The binder covers a largely helical patch on the UPF0102 protein A6A05_13355 from Alphaproteobacteria, where two tryptophans and a leucine lie among charged side chains, beside a loop bearing leucine and proline.

Target sequence: MSPTNHRRGTQAEDRAAWWLRLKGYSILARRYRAGRGSGGGEIDIVARRGGVIAFVEVKARSDADLAALAITPAQTRRIARGAEIFLAEHPELNDLTYRFDAILMAPGRLPRHIADAWRLET

Starting 70-residue minibinder: QIVEGTINITPDDLEDLESLLDLELSTPDFIPALNEDGLITLRVFDNDDGDDILIVVANAEGEERRVYLA

The binder's first helix lies against target Arg15, Trp18 and Leu22, and its strands reach target Trp18, Trp19, Leu22 and Lys23. All structures and outcomes here are computed predictions, not measurements, and real binding may differ. Each design mutates the parent, meaning the best binder so far. Residues belong to the binder unless marked as the target's.

## Design 1

Asp13 to Tyr and Asp51 to Trp replace a helix residue touching target Trp18 and a loop residue touching target Arg112. Predicted binding is much weaker. No reliable pose emerges, and the two effects cannot be separated.

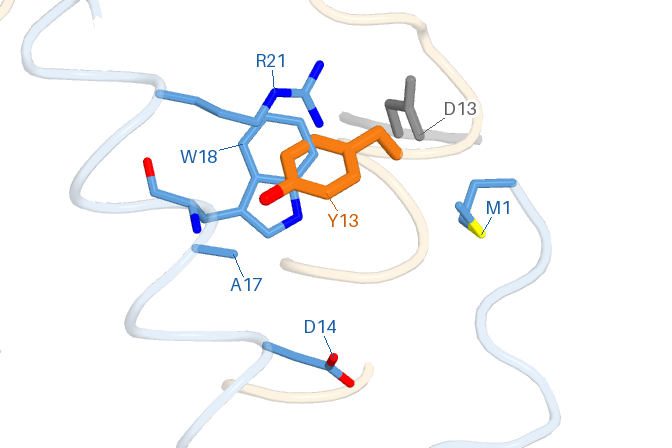
Asp13 (gray) to Tyr (orange), overlaid on the parent's pose, with target Asp14, Trp18 and Arg21 in blue. Dashes in these pictures mark polar contacts in a single prediction; the text goes by what most predictions agree on, which may be fewer bonds.

## Design 2

Asp13 to Leu alone changes the same neighbor of target Trp18. The design scores far below the parent and cannot be placed with confidence. Position 13 may need its negative charge, since target Arg21 is nearby.

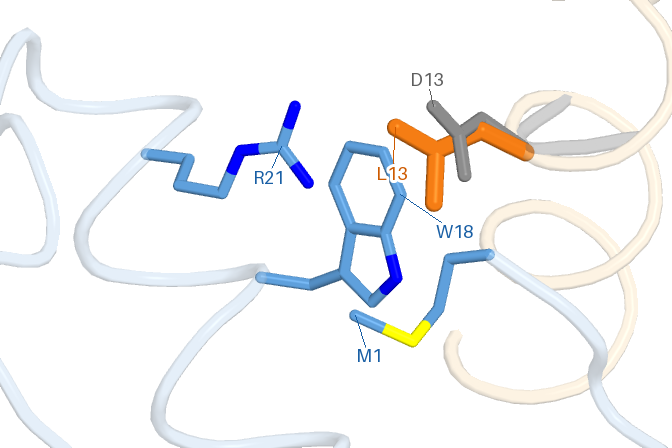
Asp13 to Leu on the parent's pose, with target Trp18 and Arg21.

## Design 3

Leu17 to Asn alters a helix contact with target Trp18 and Leu22, and Leu69 to Glu a strand contact with target Trp19. The modelled interaction gets much weaker, leaving the pose uncertain. Polar groups probably cover these hydrophobic residues poorly, though either mutation could be responsible.

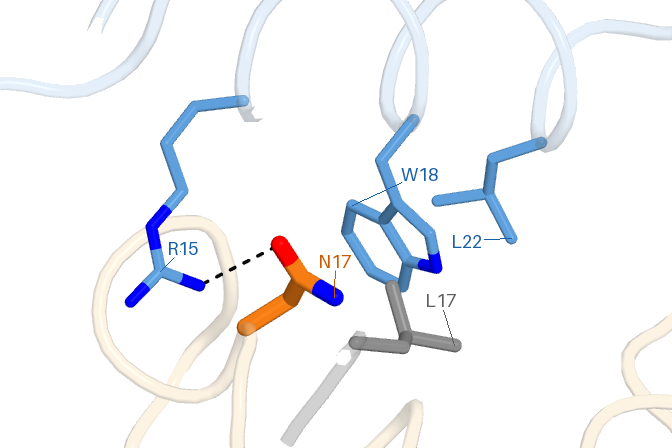
Leu17 to Asn, with target Arg15, Trp18 and Leu22.

## Design 4

Leu20 to Trp enlarges a helix residue that rests against target Gln11, Asp14 and Arg15. The score is about level, and the parent stays. Tryptophan reaches target Arg15, Trp18, Trp19 and Pro111, but Ile55 and Leu69 lose their contacts, which may cancel any gain.

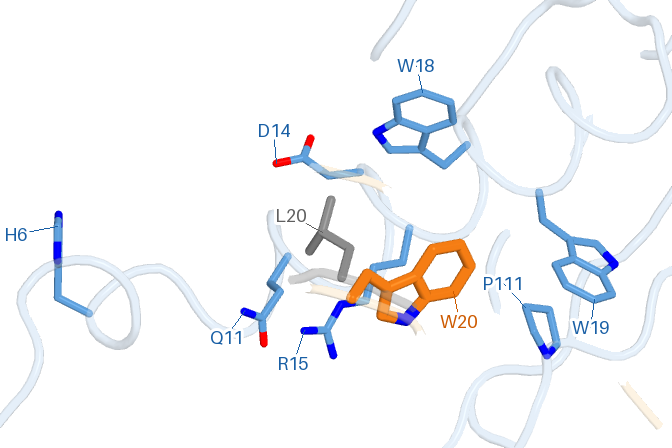
Leu20 to Trp, with target Arg15, Trp18, Trp19 and Pro111.

## Design 5

Asp13 to Ala shortens the side chain at target Trp18, while Val44 to Tyr enlarges a strand residue on target Leu22. This design is predicted to bind far worse and has no dependable pose. Loss of the acid, crowding by tyrosine, or both could explain it.

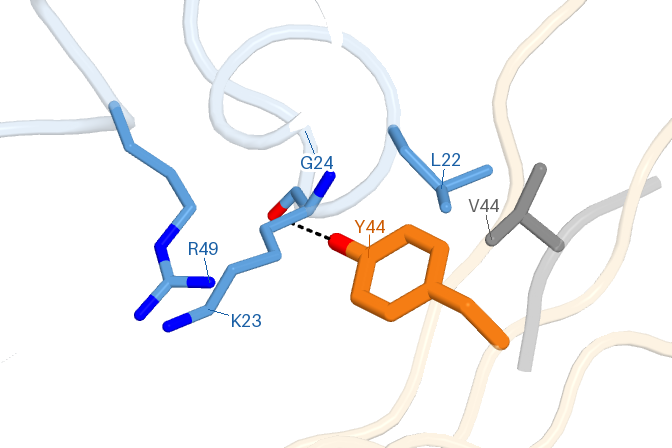
Val44 to Tyr, with target Leu22, Lys23 and Arg49.

## Design 6

Leu20 to Trp, beside target Arg15, is now paired with Leu69 to Asn, at the contact with target Trp19. The pair is inferior by the score, and its placement is uncertain. Because Trp20 alone is neutral, losing the hydrophobic Leu69 is the likely cause, at least in this combination.

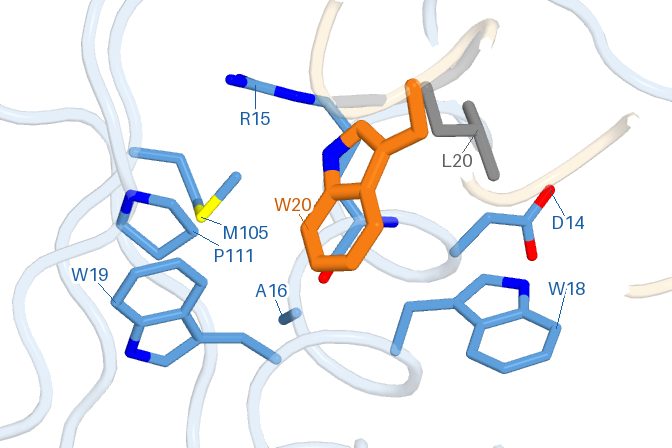
Leu20 to Trp on the parent's pose, with target Arg15, Trp18 and Trp19.

## Design 7

Leu21 to Pro changes a helix residue that only grazes target Arg15, Trp19, Leu22 and Pro111. Predicted binding falls sharply, with no trustworthy pose. Proline lacks a backbone amide hydrogen and probably distorts the helix that carries several interface residues.

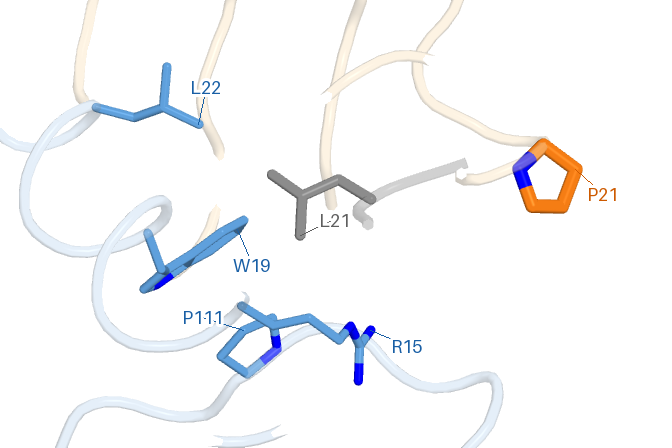
Leu21 to Pro on the parent's pose, with target Arg15, Trp19, Leu22 and Pro111.

## Design 8

Asp46 to Gln neutralizes a strand residue that touches target Lys23 and forms a salt bridge with target Arg49. Ile55 to Tyr changes a strand contact with target Leu22. Together they score far below the parent, and the pose is unresolved. Tyrosine may be too bulky, or the charge may matter here.

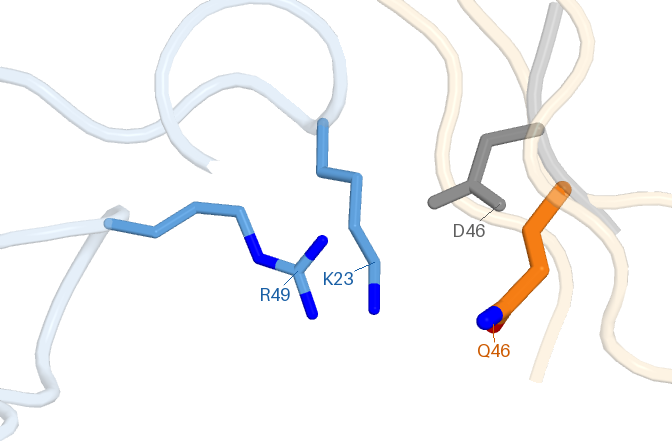
Asp46 to Gln on the parent's pose, with target Lys23 and Arg49.

## Design 9

Asp52 to Val replaces a loop residue with no consistent target contact. The design is predicted to bind better and becomes the parent. Valine settles against target Trp19 and Lys23, probably because a nonpolar group suits the indole ring and the lysine's hydrocarbon stem. Gly50 gains a backbone hydrogen bond to target Lys23 and Leu69 reaches target Leu110, while Ile53 leaves target Trp19.

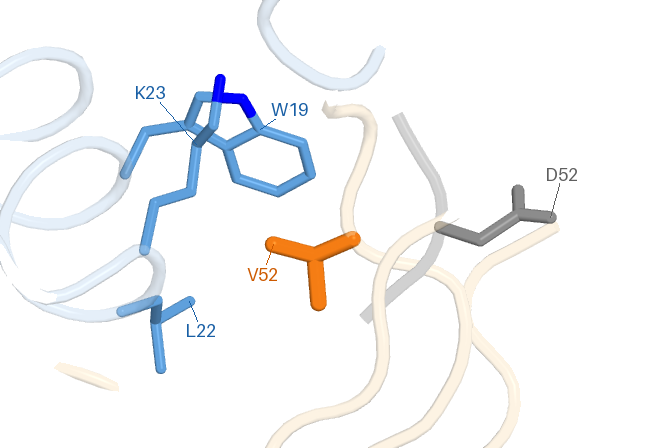
Asp52 to Val, with target Trp19, Leu22 and Lys23.

## Design 10

Asp16 to Met changes a helix residue that just brushes target Trp18. The modelled interaction becomes far weaker. Methionine does lie against that tryptophan, so the contacts do not explain the loss.

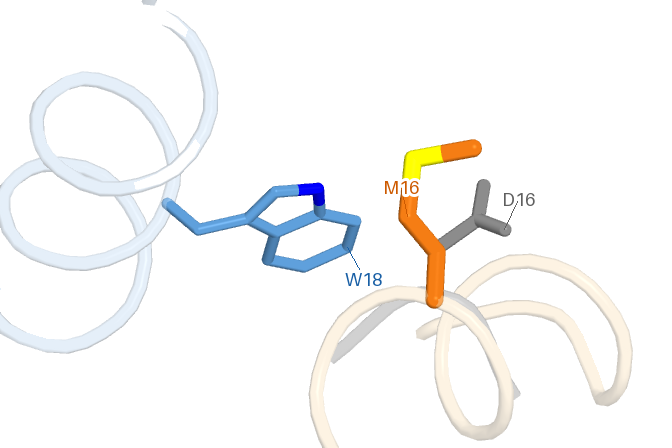
Asp16 to Met, with target Trp18.

## Design 11

Leu21 to Phe enlarges a helix residue that now sits against target Arg15, Trp19 and Pro111. Predicted binding is stronger, and Phe21 is carried forward. The ring keeps those contacts and adds target Leu110, while Leu20 gains target Trp18. Phenylalanine seems to fill the space between the target's helix and loop more completely.

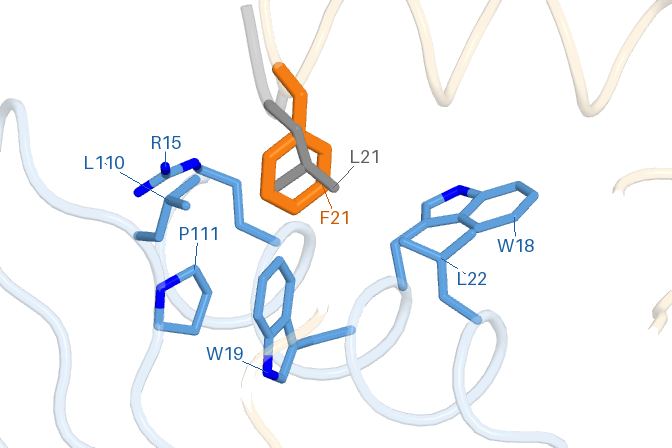
Leu21 to Phe, with target Arg15, Trp19, Leu110 and Pro111.

## Design 12

Val3 to Arg changes a strand residue with no lasting target contact. Asp13 to Glu lengthens the acid that touches target Trp18 and, in this parent, forms a salt bridge with target Arg21. The design scores above the parent, and both mutations are kept. Glu13 preserves both interactions, and Phe21 gains target Trp18. Arg3 hydrogen bonds to the backbone of target Lys23, although it approaches the similarly charged target Arg49. Either mutation could supply the gain.

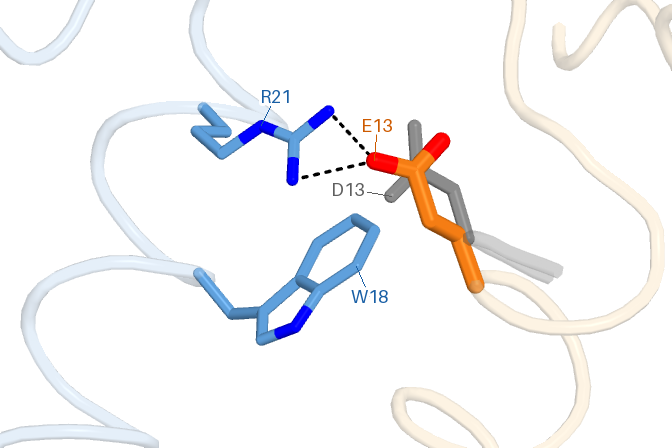
Asp13 to Glu, with target Trp18 and Arg21.

## Design 13

Leu17 to Lys and Leu20 to Tyr change two helix residues, the first on target Trp18 and Leu22, the second on target Asp14, Arg15 and Trp18. The result is far inferior by the score. In a shifted pose, Lys17 forms a salt bridge with target Asp14 and Tyr20 reaches target Met105 through Gly108. Ile9, Ile55 and Leu69 lose their hydrophobic contacts, which the new interactions apparently cannot replace.

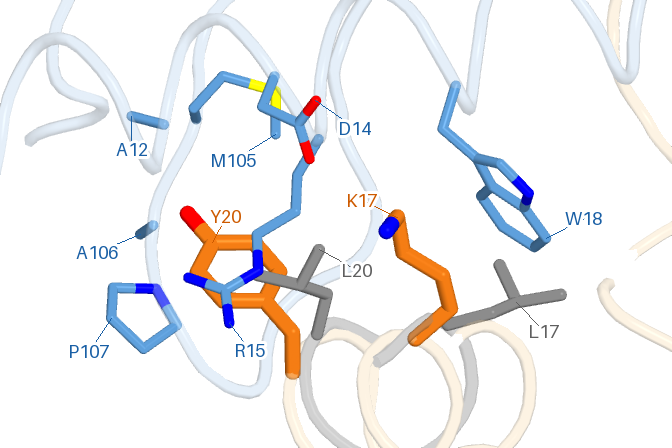
Leu17 to Lys and Leu20 to Tyr, with the parent laid onto the new pose, beside target Asp14, Arg15, Trp18 and Met105.

## Design 14

Val52 to Tyr puts a ring at the loop contact with target Trp19 and Lys23. Predicted binding is essentially unchanged, so valine stays. Tyrosine makes no stable contact, but Ile53 now meets target Trp19 and Leu22, perhaps compensating.

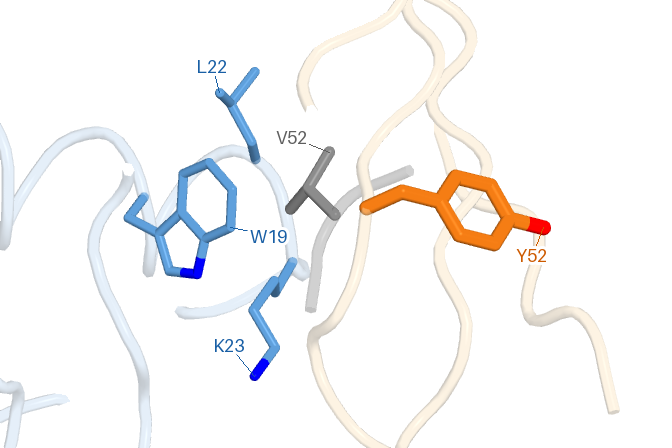
Val52 to Tyr, with target Trp19, Leu22 and Lys23.

## Design 15

Ile7 to Met alters a strand residue lying on target Arg21 and Leu22. The design scores about the same and is not adopted. Methionine keeps both contacts, suggesting that either hydrophobic side chain serves. Ile53 again gains contacts as position 52 loses them.

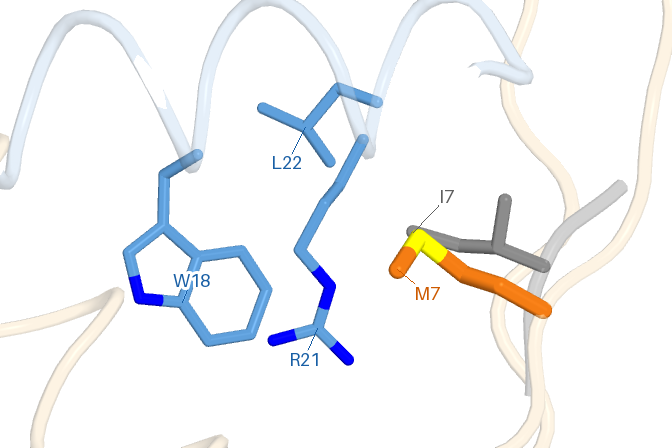
Ile7 to Met, with target Trp18, Arg21 and Leu22.

## Design 16

Arg3 to Glu reverses the charge of the residue bonded to the backbone of target Lys23. Asp51 to Trp enlarges a loop residue that skims target Trp19 and Pro111. The modelled interaction gets weaker. Glu3 has no regular contact, while Trp51 meets target Arg112. The lost hydrogen bond may be the cost, but the tryptophan could also contribute.

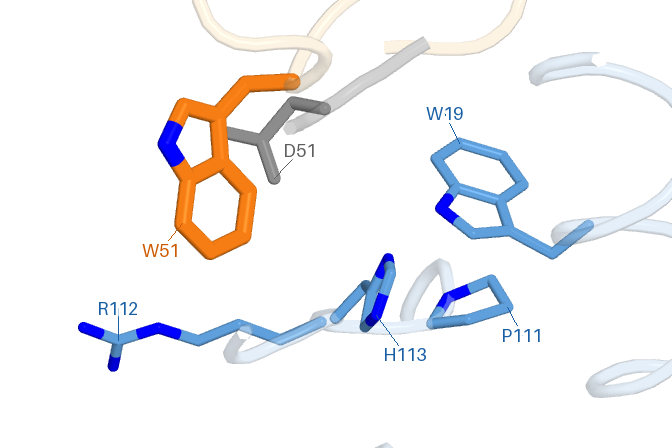
Asp51 to Trp, with target Trp19, Pro111 and Arg112.

## Design 17

Asp51 to Leu alone changes that marginal contact with target Trp19 and Pro111. It is predicted to bind about as well as the parent, which is retained. Leucine finds no steady partner, so this position probably contributes little. Elsewhere, Ile53 gains contacts while Ile7 and Val52 lose some.

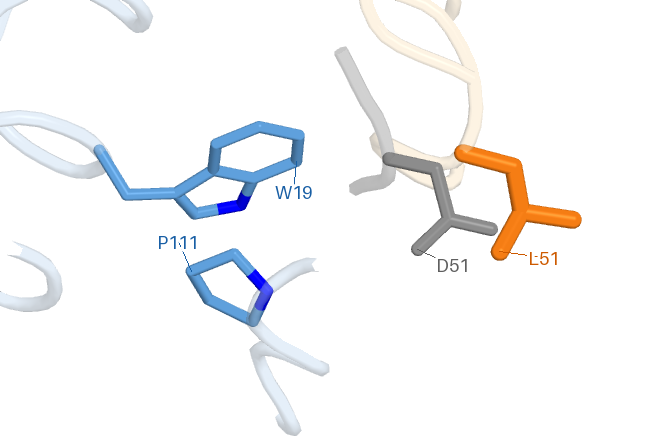
Asp51 to Leu, with target Trp19 and Pro111.

## Design 18

Leu20 to Lys changes the helix contact with target Asp14, Arg15 and Trp18, and Asp46 to Val a strand residue now scarcely reaching target Lys23. The design is superior by the score, and both mutations are kept. Lys20 lies along target Gln11, Asp14 and Arg15, retaining a backbone hydrogen bond to the last. Asp16 gains a hydrogen bond to target Trp18, and Arg3 is no longer close to target Arg49. Lysine may suit this polar edge, and Val46 still makes little contact, but neither mutation is tested alone.

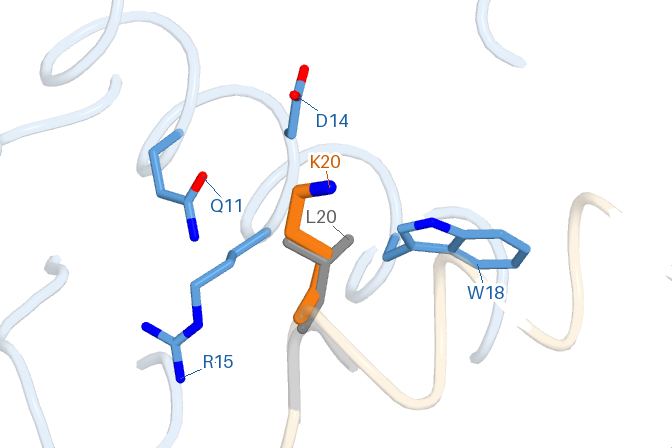
Leu20 to Lys, with target Gln11, Asp14, Arg15 and Trp18.

## The resulting interface

Design 18 is the best overall, with a confidently modelled interface and predicted binding far stronger than at the start. It carries Val3 to Arg, Asp13 to Glu, Leu20 to Lys, Leu21 to Phe, Asp46 to Val and Asp52 to Val.

Final sequence: QIREGTINITPDELEDLESKFDLELSTPDFIPALNEDGLITLRVFVNDDGDVILIVVANAEGEERRVYLA

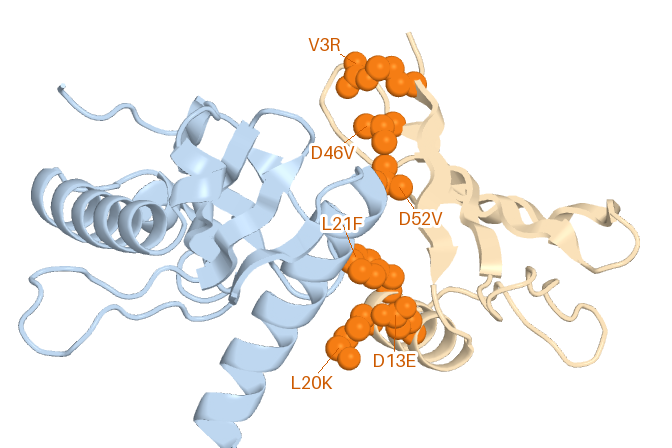
The final complex, with the target pale blue, the binder pale orange and side chains that differ from the start as orange spheres.

The predictions favor hydrophobic cover over target Trp18, Trp19 and Leu22. Aliphatic side chains at binder positions 7, 9, 17, 44, 55 and 69 supply much of it, with phenylalanine at 21 spanning the target's helix and loop. At 52, valine is preferred to aspartate, and tyrosine is tolerated.

Around this center, the favored design is polar: an acid at 13 pairs with target Arg21, Asp16 hydrogen bonds to target Trp18, Lys20 lies by target Asp14, and the Gly50 backbone bonds to target Lys23.

The predictions disfavor hydrophobic replacements for the acids at 13 and 16, and proline at 21. Less certainly, because the evidence comes from paired mutations, they also disfavor polar residues at 17 or 69 and tyrosine at 44 or 55.